# Shaping a nanobody against an M15A peptidase domain

The target is a peptidase M15A C-terminal domain-containing protein from an Alphaproteobacteria bacterium.

Target sequence: MKKTNNRISEHFNLWELTRSAIALRHGIPNIPAAREIERLTQLAKYILEPVRQNFAIPFSPSSGFRGPEVNRLAGSNPTSQHILGQAADFEIPTIANRTLADWIKDNLNFDQLILEFHQQDDPKSGWVHCSYRTHNNRKNCLIFDGRNYKEF

Starting nanobody (VHH): QVQLVESGGGLVQAGGSLRLSCAASGSDLKFLSMGWYRQAPGKQRELVAVIYTSGTTLYADSVEGRSTISSDNAKNTVYLQLSSLKPEDTAVYYCNAEPVGPFGSVGGKEYWGQGTQVTVSS

The two are predicted to dock like this:
């Protein structure tokens, strides 16, 4: 039986923020420590829940916490905020990623907001990466088109 | 957006070798985790090999020791070298790509090629 006490906010559970296909493929754990759980809780409170409330459509992030070993296998930068429990990758069914990103930009306090693999002529393309820090959020807004970053 | 084209399949005798190629467009390989999967008639699609953006590789047990996945970033192409082929290796082989953002984000998007047939005869 799964534990029901892994809920970290009204609509988000710890296990959906820590699931990893890479971890499963390689048979390794992806378990956050207390510090990363605290940061995931803040991310949910200040980013994921306001988004969920505004759009009123259930969604689950495709990626959240990635431990250092999982992150290394993925080939990701060792300074990734996913290692710290500060970032999530997500989309909302039926909502264009550009619309989602623009709403976050205009309404929330975030550290980094990136439209990943996003094409200007396809507002639905890619996905949203958003990070949150308790202090010193940079409010960087970037689009990555598969080659280059641009500000937006 | 990402497009994948496989080639190099064909008929080969047991004990032989083939090299499969997957040419990618729409993104540089340094931002793609690339994989090979195969599906034999009447069976489920199964993982054969993965090469992550780090260069780290993973092989299915059934092909470990008989396969090598590699990349050529200049040609934006990933290869699967198969050797010591057995009739059980007969399948359609599919290339798969999963984009990985430079800051490590993973959106759960997957792109697939059309597949290339490998047939191993006795």
């Amino acid at each position: 039986m799964k534990k029901t006490n892994n809920r970290i906010s009204e609509h988000f559970n710890l296990w959906e923020l820590t699931r990893s296909a890479i971890a499963l493929r390689h048979g390794i754990p992806n378990i956050p420590a207390a510090r990363e759980i605290e940061r995931l809780t803040q991310l949910a409170k200040y980013i994921l829940e306001p988004v969920r409330q505004n759009f009123a459509i259930p969604f689950s992030p495709s990626s959240g916490f990635r431990g250092p070993e999982v992150n290394r296998l993925a080939g990701s930068n060792p300074t990734s905020q996913h290692i710290l429990g500060q970032a999530a990758d997500f989309e909302i069914p039926t909502i264009a990623n550009r619309t989602l990103a623009d709403w976050i930009k205009d309404n929330l306090n975030f550290d980094q907001l990136i439209l990943e693999f996003h094409q200007q002529d396809d507002p639905k393309s890619g996905w949203v990466h958003c990070s949150y820090r308790t202090h010193n959020n940079r409010k960087n807004c970037l689009i990555f088109d598969g080659r280059n970053y641009k500000e937006f | 957006q990402v497009q994948l084209v496989e080639s190099g399949g064909g008929l080969v005798q047991a004990g032989g070798s083939l090299r499969l190629s997957c040419a990618a467009s729409g993104s540089d390989l340094k931002f793609l985790s690339m994989g090979w999967y195969r599906q034999a008639p009447g069976k489920q699609r199964e993982l054969v090999a993965v090469i992550y953006t780090s260069g780290t590789t993973l092989y299915a047990d059934s092909v470990e020791g008989r396969s090598t996945i590699s990349s050529d970033n200049a040609k934006n192409t990933v290869y699967l070298q198969l050797s010591s082929l057995k009739p059980e290796d007969t399948a359609v082989y599919y290339c798969n790509a999963e984009p990985v953002g430079p800051f490590g984000s993973v959106g759960g998007k997957e792109y697939w090629g059309q597949g290339t047939q490998v047939t191993v005869s006795s």

The site spans target helices (I22, R25, H26, R72 to A74), strands (D89, E116, W127, H129, F144, Y149) and loops (S62, R66, S80, F117). Numbering is sequential along each chain and follows no antibody scheme. All structures here are predicted, and every outcome is computed from them rather than measured.

Each variant edits the working design, the best nanobody so far.

## CDR3 and the target's aromatic residues

The first variant changes S to A at position 27, P to A at 99, P to D at 102 and S to K at 105. Binder S27 only grazes the target, P99 rests on target F117 and W127, and P102 on F144 and Y149. Binder S105 hydrogen-bonds to target E116 and W127.

The variant ranks far worse and has no reliable pose. New charges in close quarters may be responsible, but the edits cannot be separated.

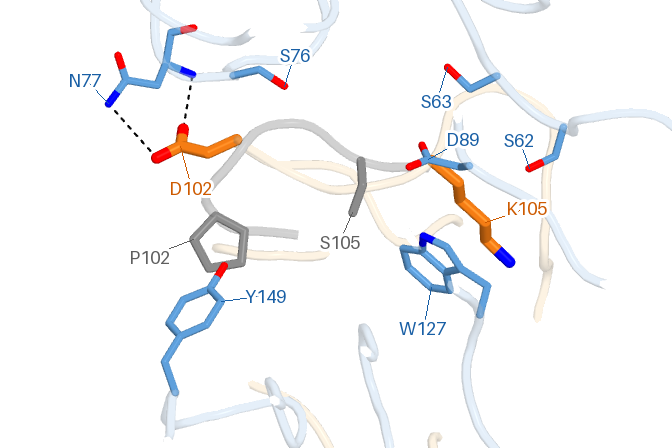
S to K at 105 and P to D at 102 near target D89, W127 and Y149, with old side chains gray, new ones orange and target residues blue. In every panel, a dashed line is a polar contact in that particular model; the description keeps to bonds found in a majority of the models.

The next variant changes P to G at position 102, the proline against target F144 and Y149, and V to R at 106, whose backbone hydrogen-bonds to target S62 and D89.

The pair is predicted to be helpful and enters the working design. Binder G102 makes a backbone hydrogen bond to target Y149. Binder R106 keeps the backbone bonds and reaches target I22, though it approaches the positive R66. Binder F103 also gains packing against target Q112 and L142. The added contact may outweigh the repulsion.

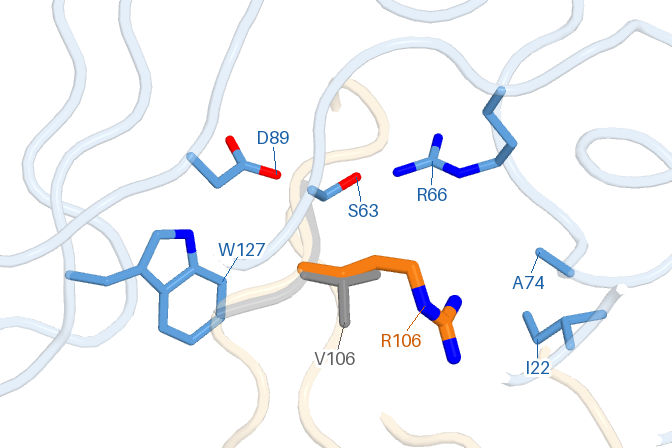
V to R at 106, with target I22, R66, A74 and D89.

G to Y at position 26 is then paired with P to V at 99. The glycine skims target D145 and G146, while the proline lies against target F117 and W127.

This variant ranks far worse and cannot be placed confidently. Glycine permits unusual backbone angles and proline restricts them, so either replacement could distort a loop.

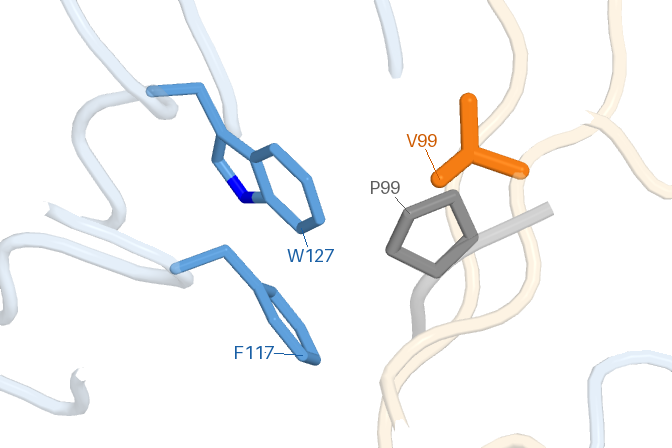
P to V at 99, with target F117 and W127.

## CDR2, CDR1 and the flanks of the site

A single edit changes L to P at position 58, where leucine leans on target R25 and H26.

It is predicted to stabilize the complex and is kept. Proline contacts target H26 and L73, while binder L47, Y52 and S54 gain packing against target R25, I22 and A74, respectively. Binder S27 and T53 lose hydrogen bonds. The compact ring may let this face settle more closely against the helices.

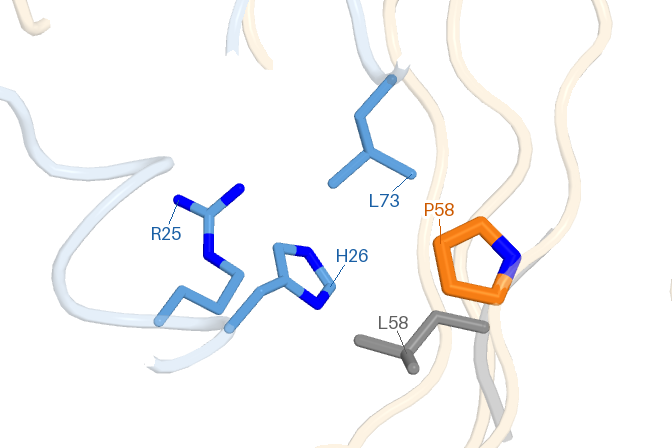
L to P at 58, with target R25, H26 and L73.

Next come F to Y at position 31, Y to W at 52, S to Q at 54 and S to H at 105. Binder F31 touches target F117 and F144, and Y52 hydrogen-bonds to target R25 and H26. The serines bond to the target's L73 backbone and to its E116 and W127, respectively.

The combination is predicted to be very harmful. Binder Y31 loses target F117, W52 and Q54 trade helix contacts for target G75, and H105 bonds to target E116 and H129 but loses W127. The larger side chains probably fit less well, though none is tested alone.

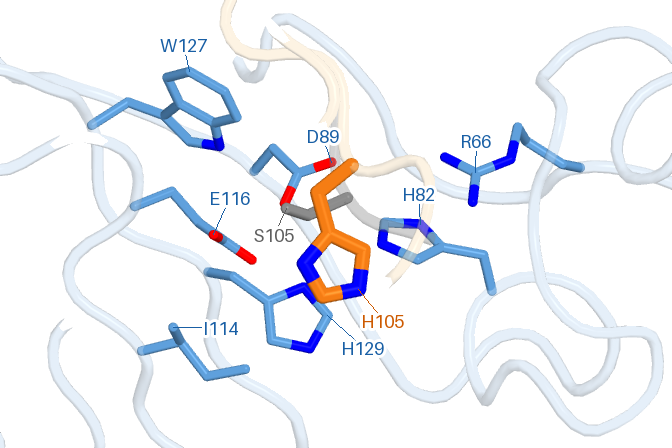
S to H at 105, with target E116, W127 and H129.

Another variant changes only F to L at position 31, replacing the ring that lies against target F117 and F144.

It ranks far worse. Leucine retains target F144 but loses F117, as tyrosine did, suggesting that phenylalanine's particular shape bridges the two rings.

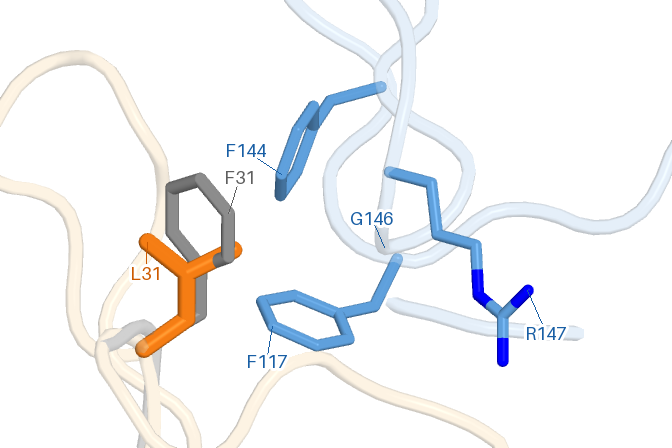
F to L at 31, with target F117 and F144.

## CDR3 along the strands

G to P at position 102 restores the starting residue where glycine's backbone bonds to target N77 and Y149.

The edit is predicted to be harmless, with no clear gain, and glycine stays. Proline exchanges the bond to target Y149 for packing against F144 and Y149, apparently an even trade. This hints that binder R106 supplied the earlier pair's benefit.

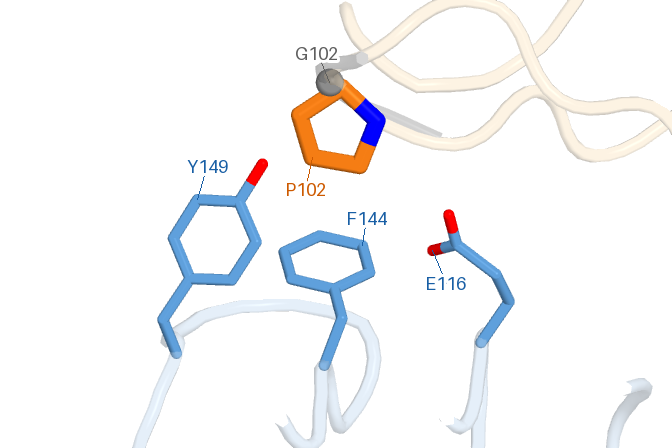
G to P at 102, with target E116, F144 and Y149.

The following variant changes D to T at position 28, P to V at 99, G to V at 101 and F to Y at 103. Binder D28 forms a salt bridge with target R147, and P99 rests on target F117 and W127, which the glycine only brushes. Binder F103 sits among target Q112, I114, L142 and Y149.

These edits are predicted to destabilize the complex greatly. In a different pose, binder T28 and V99 lose steady contact, V101 takes over target F117 and W127, and Y103 moves to target G146 and R147. A reshaped CDR3 is a plausible cause.

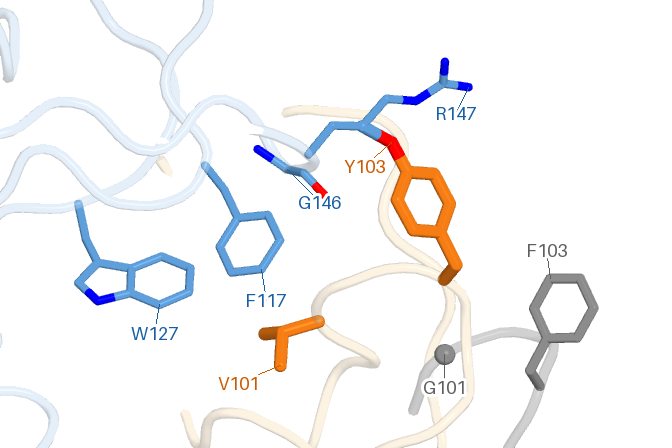
F to Y at 103 and G to V at 101, with target F117, W127, G146 and R147 and the old binder laid onto the new pose.

Another set changes Y to V at position 52, E to R at 98, S to Y at 105 and E to Q at 110. Binder Y52 lies against the target helices, S105 sits among target E116, W127 and H129, and E110 pairs with target R25. Binder E98 has no steady contact.

The set ranks far worse. The pose shifts, the salt bridge disappears, and binder V52 hardly reaches target L73. Binder R98 remains out of contact, while Y105 moves to target R19 and S62, perhaps because its ring cannot fit where serine did.

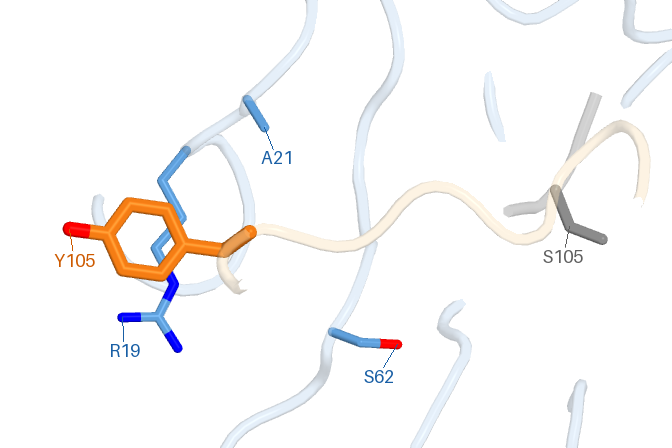
S to Y at 105, with target R19, A21 and S62 and the old binder laid onto the new pose.

Three reversions, P to L at position 58, G to P at 102 and R to V at 106, accompany F to D at 103. On the target, the proline touches H26 and L73, the glycine N77 and Y149, the arginine I22, and the phenylalanine the patch around I114 and L142.

The result is predicted to be very harmful. The reverted residues resume their starting contacts, while binder D103 loses the ring's packing and, despite bonding to target H129, lies near the negative E116. Repulsion probably compounds the loss of earlier gains.

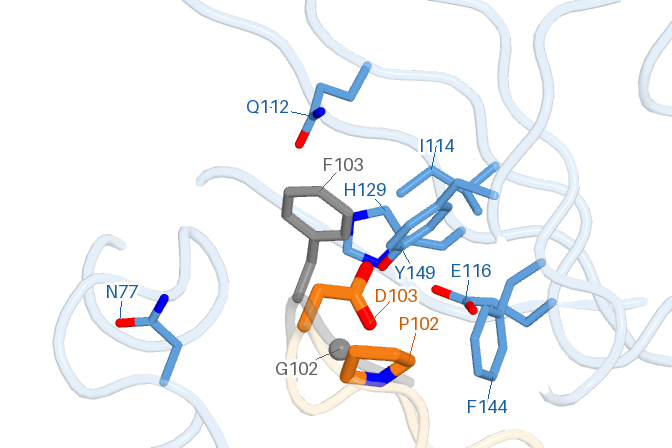
F to D at 103 and G to P at 102, with target I114, E116, H129 and Y149.

## The helix contacts and the CDR3 tip

T to D at position 56 replaces a threonine that touches target L73 and bonds to its backbone.

The variant ranks far worse. Aspartate gains a salt bridge with target R72, but binder positions 54 and 56 both lose their bonds to the target's L73 backbone. Aspartate cannot donate a side-chain hydrogen bond to a carbonyl, and the charge pair seems poor compensation.

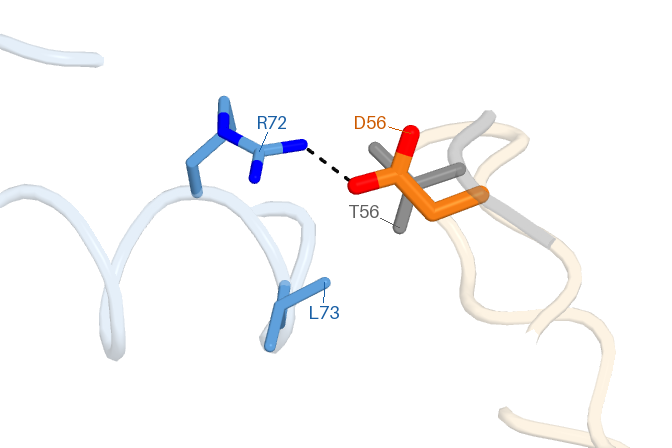
T to D at 56, with target R72 and L73.

S to E at position 54 comes with F to Y at 103. The serine bonds to target L73 and touches A74, and the phenylalanine occupies the target's I114 patch.

The pair ranks worse. Tyrosine keeps phenylalanine's contacts, whereas glutamate moves to target G75 and S76. Losing serine's hydrogen bond is a likely cost, though the edit is not isolated.

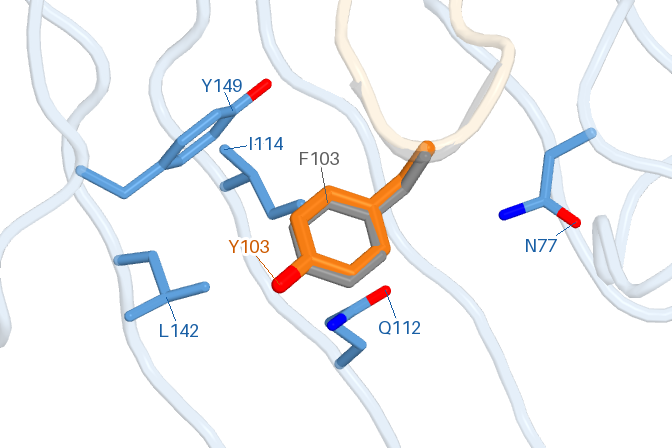
F to Y at 103, with target Q112, I114, L142 and Y149.

A further variant changes F to L at position 31, S to T at 54, S to L at 105 and G to R at 108. The phenylalanine bridges target F117 and F144, the serines bond to target L73 and to E116 and W127, and the glycine grazes target S62.

It ranks far worse, with no dependable pose to interpret. Binder L31, already unfavorable alone, could be enough to explain this.

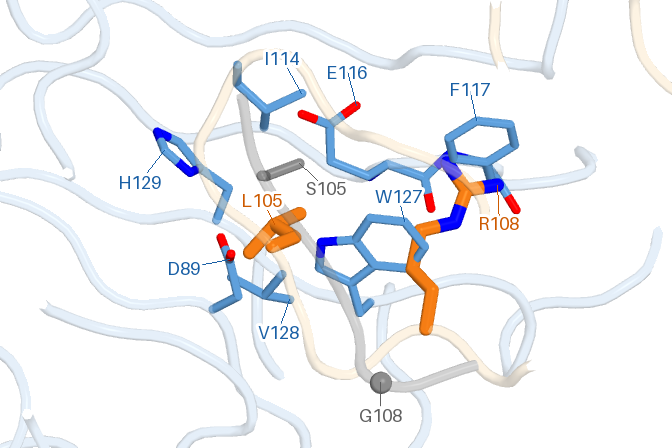
S to L at 105 and G to R at 108, laid onto the earlier design's pose, with target E116, W127 and H129.

V to N at position 50 alters a residue with no steady target contact.

The ranking is essentially unchanged, and valine stays. Asparagine adds a hydrogen bond to target H26, which may only repay the cost of shedding water.

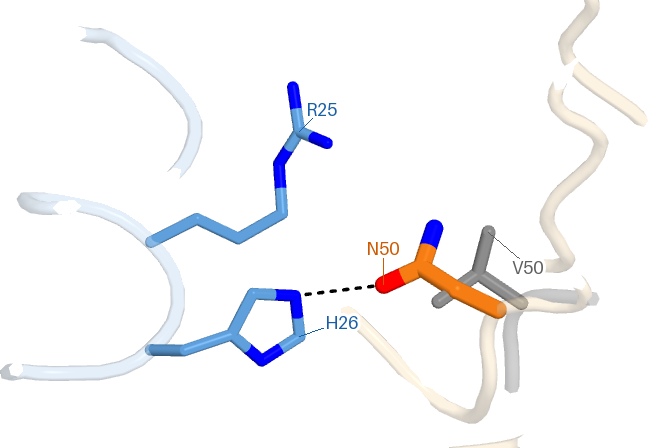
V to N at 50, with target R25 and H26.

V to N at position 50 then joins T to N at 56, G to P at 102 and F to G at 103. The valine lacks a partner, the threonine bonds to target L73, the glycine to target N77 and Y149, and the phenylalanine covers the target's I114 patch.

The variant ranks better and becomes the working design. Binder N50 bonds to target H26, and N56 to the backbones of target R72 and L73. Binder P102 rests on target F144 and Y149, while G103 keeps only its backbone bond to target S80. The edits at 50 and 102 are neutral alone, so the gain may come from the other two or from the combination. The contacts do not explain why losing the ring is tolerated.

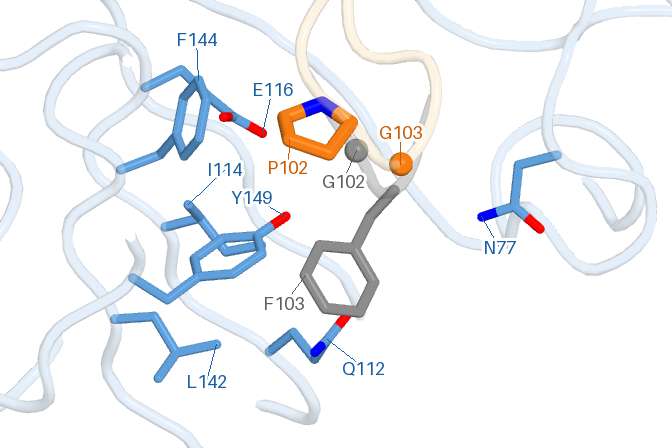
F to G at 103 and G to P at 102, with target I114, L142, F144 and Y149.

## The whole interface

This design is the best overall, ranking far better than the start with a confidently predicted interface. It carries the new binder residues N50, N56, P58, G103 and R106.

Final sequence: QVQLVESGGGLVQAGGSLRLSCAASGSDLKFLSMGWYRQAPGKQRELVANIYTSGNTPYADSVEGRSTISSDNAKNTVYLQLSSLKPEDTAVYYCNAEPVGPGGSRGGKEYWGQGTQVTVSS

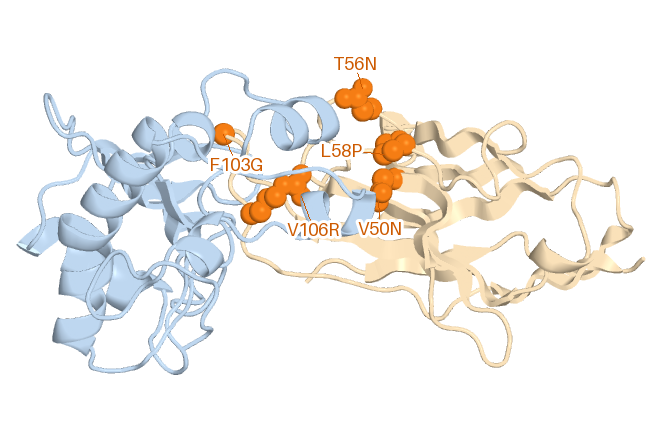
The final complex, with the target pale blue, the binder pale orange and side chains that differ from the start as orange spheres.

Against the target's aromatic residues, the predictions favor phenylalanine at binder position 31. They also support proline at 99 and a small, hydrogen-bonding serine at 105, although both were changed only alongside other edits. Position 102 accepts proline or glycine, 103 can be glycine in the final combination, and arginine appears to suit 106.

Along the target helices, the predictions favor a compact proline at binder position 58 and neutral hydrogen-bond donors at 54 and 56, with tyrosine retained at 52. They argue against leucine at 31 and aspartate at 56 and, less directly, against acidic residues at 54 or 103, bulky ones at 105, and replacing the proline at 99.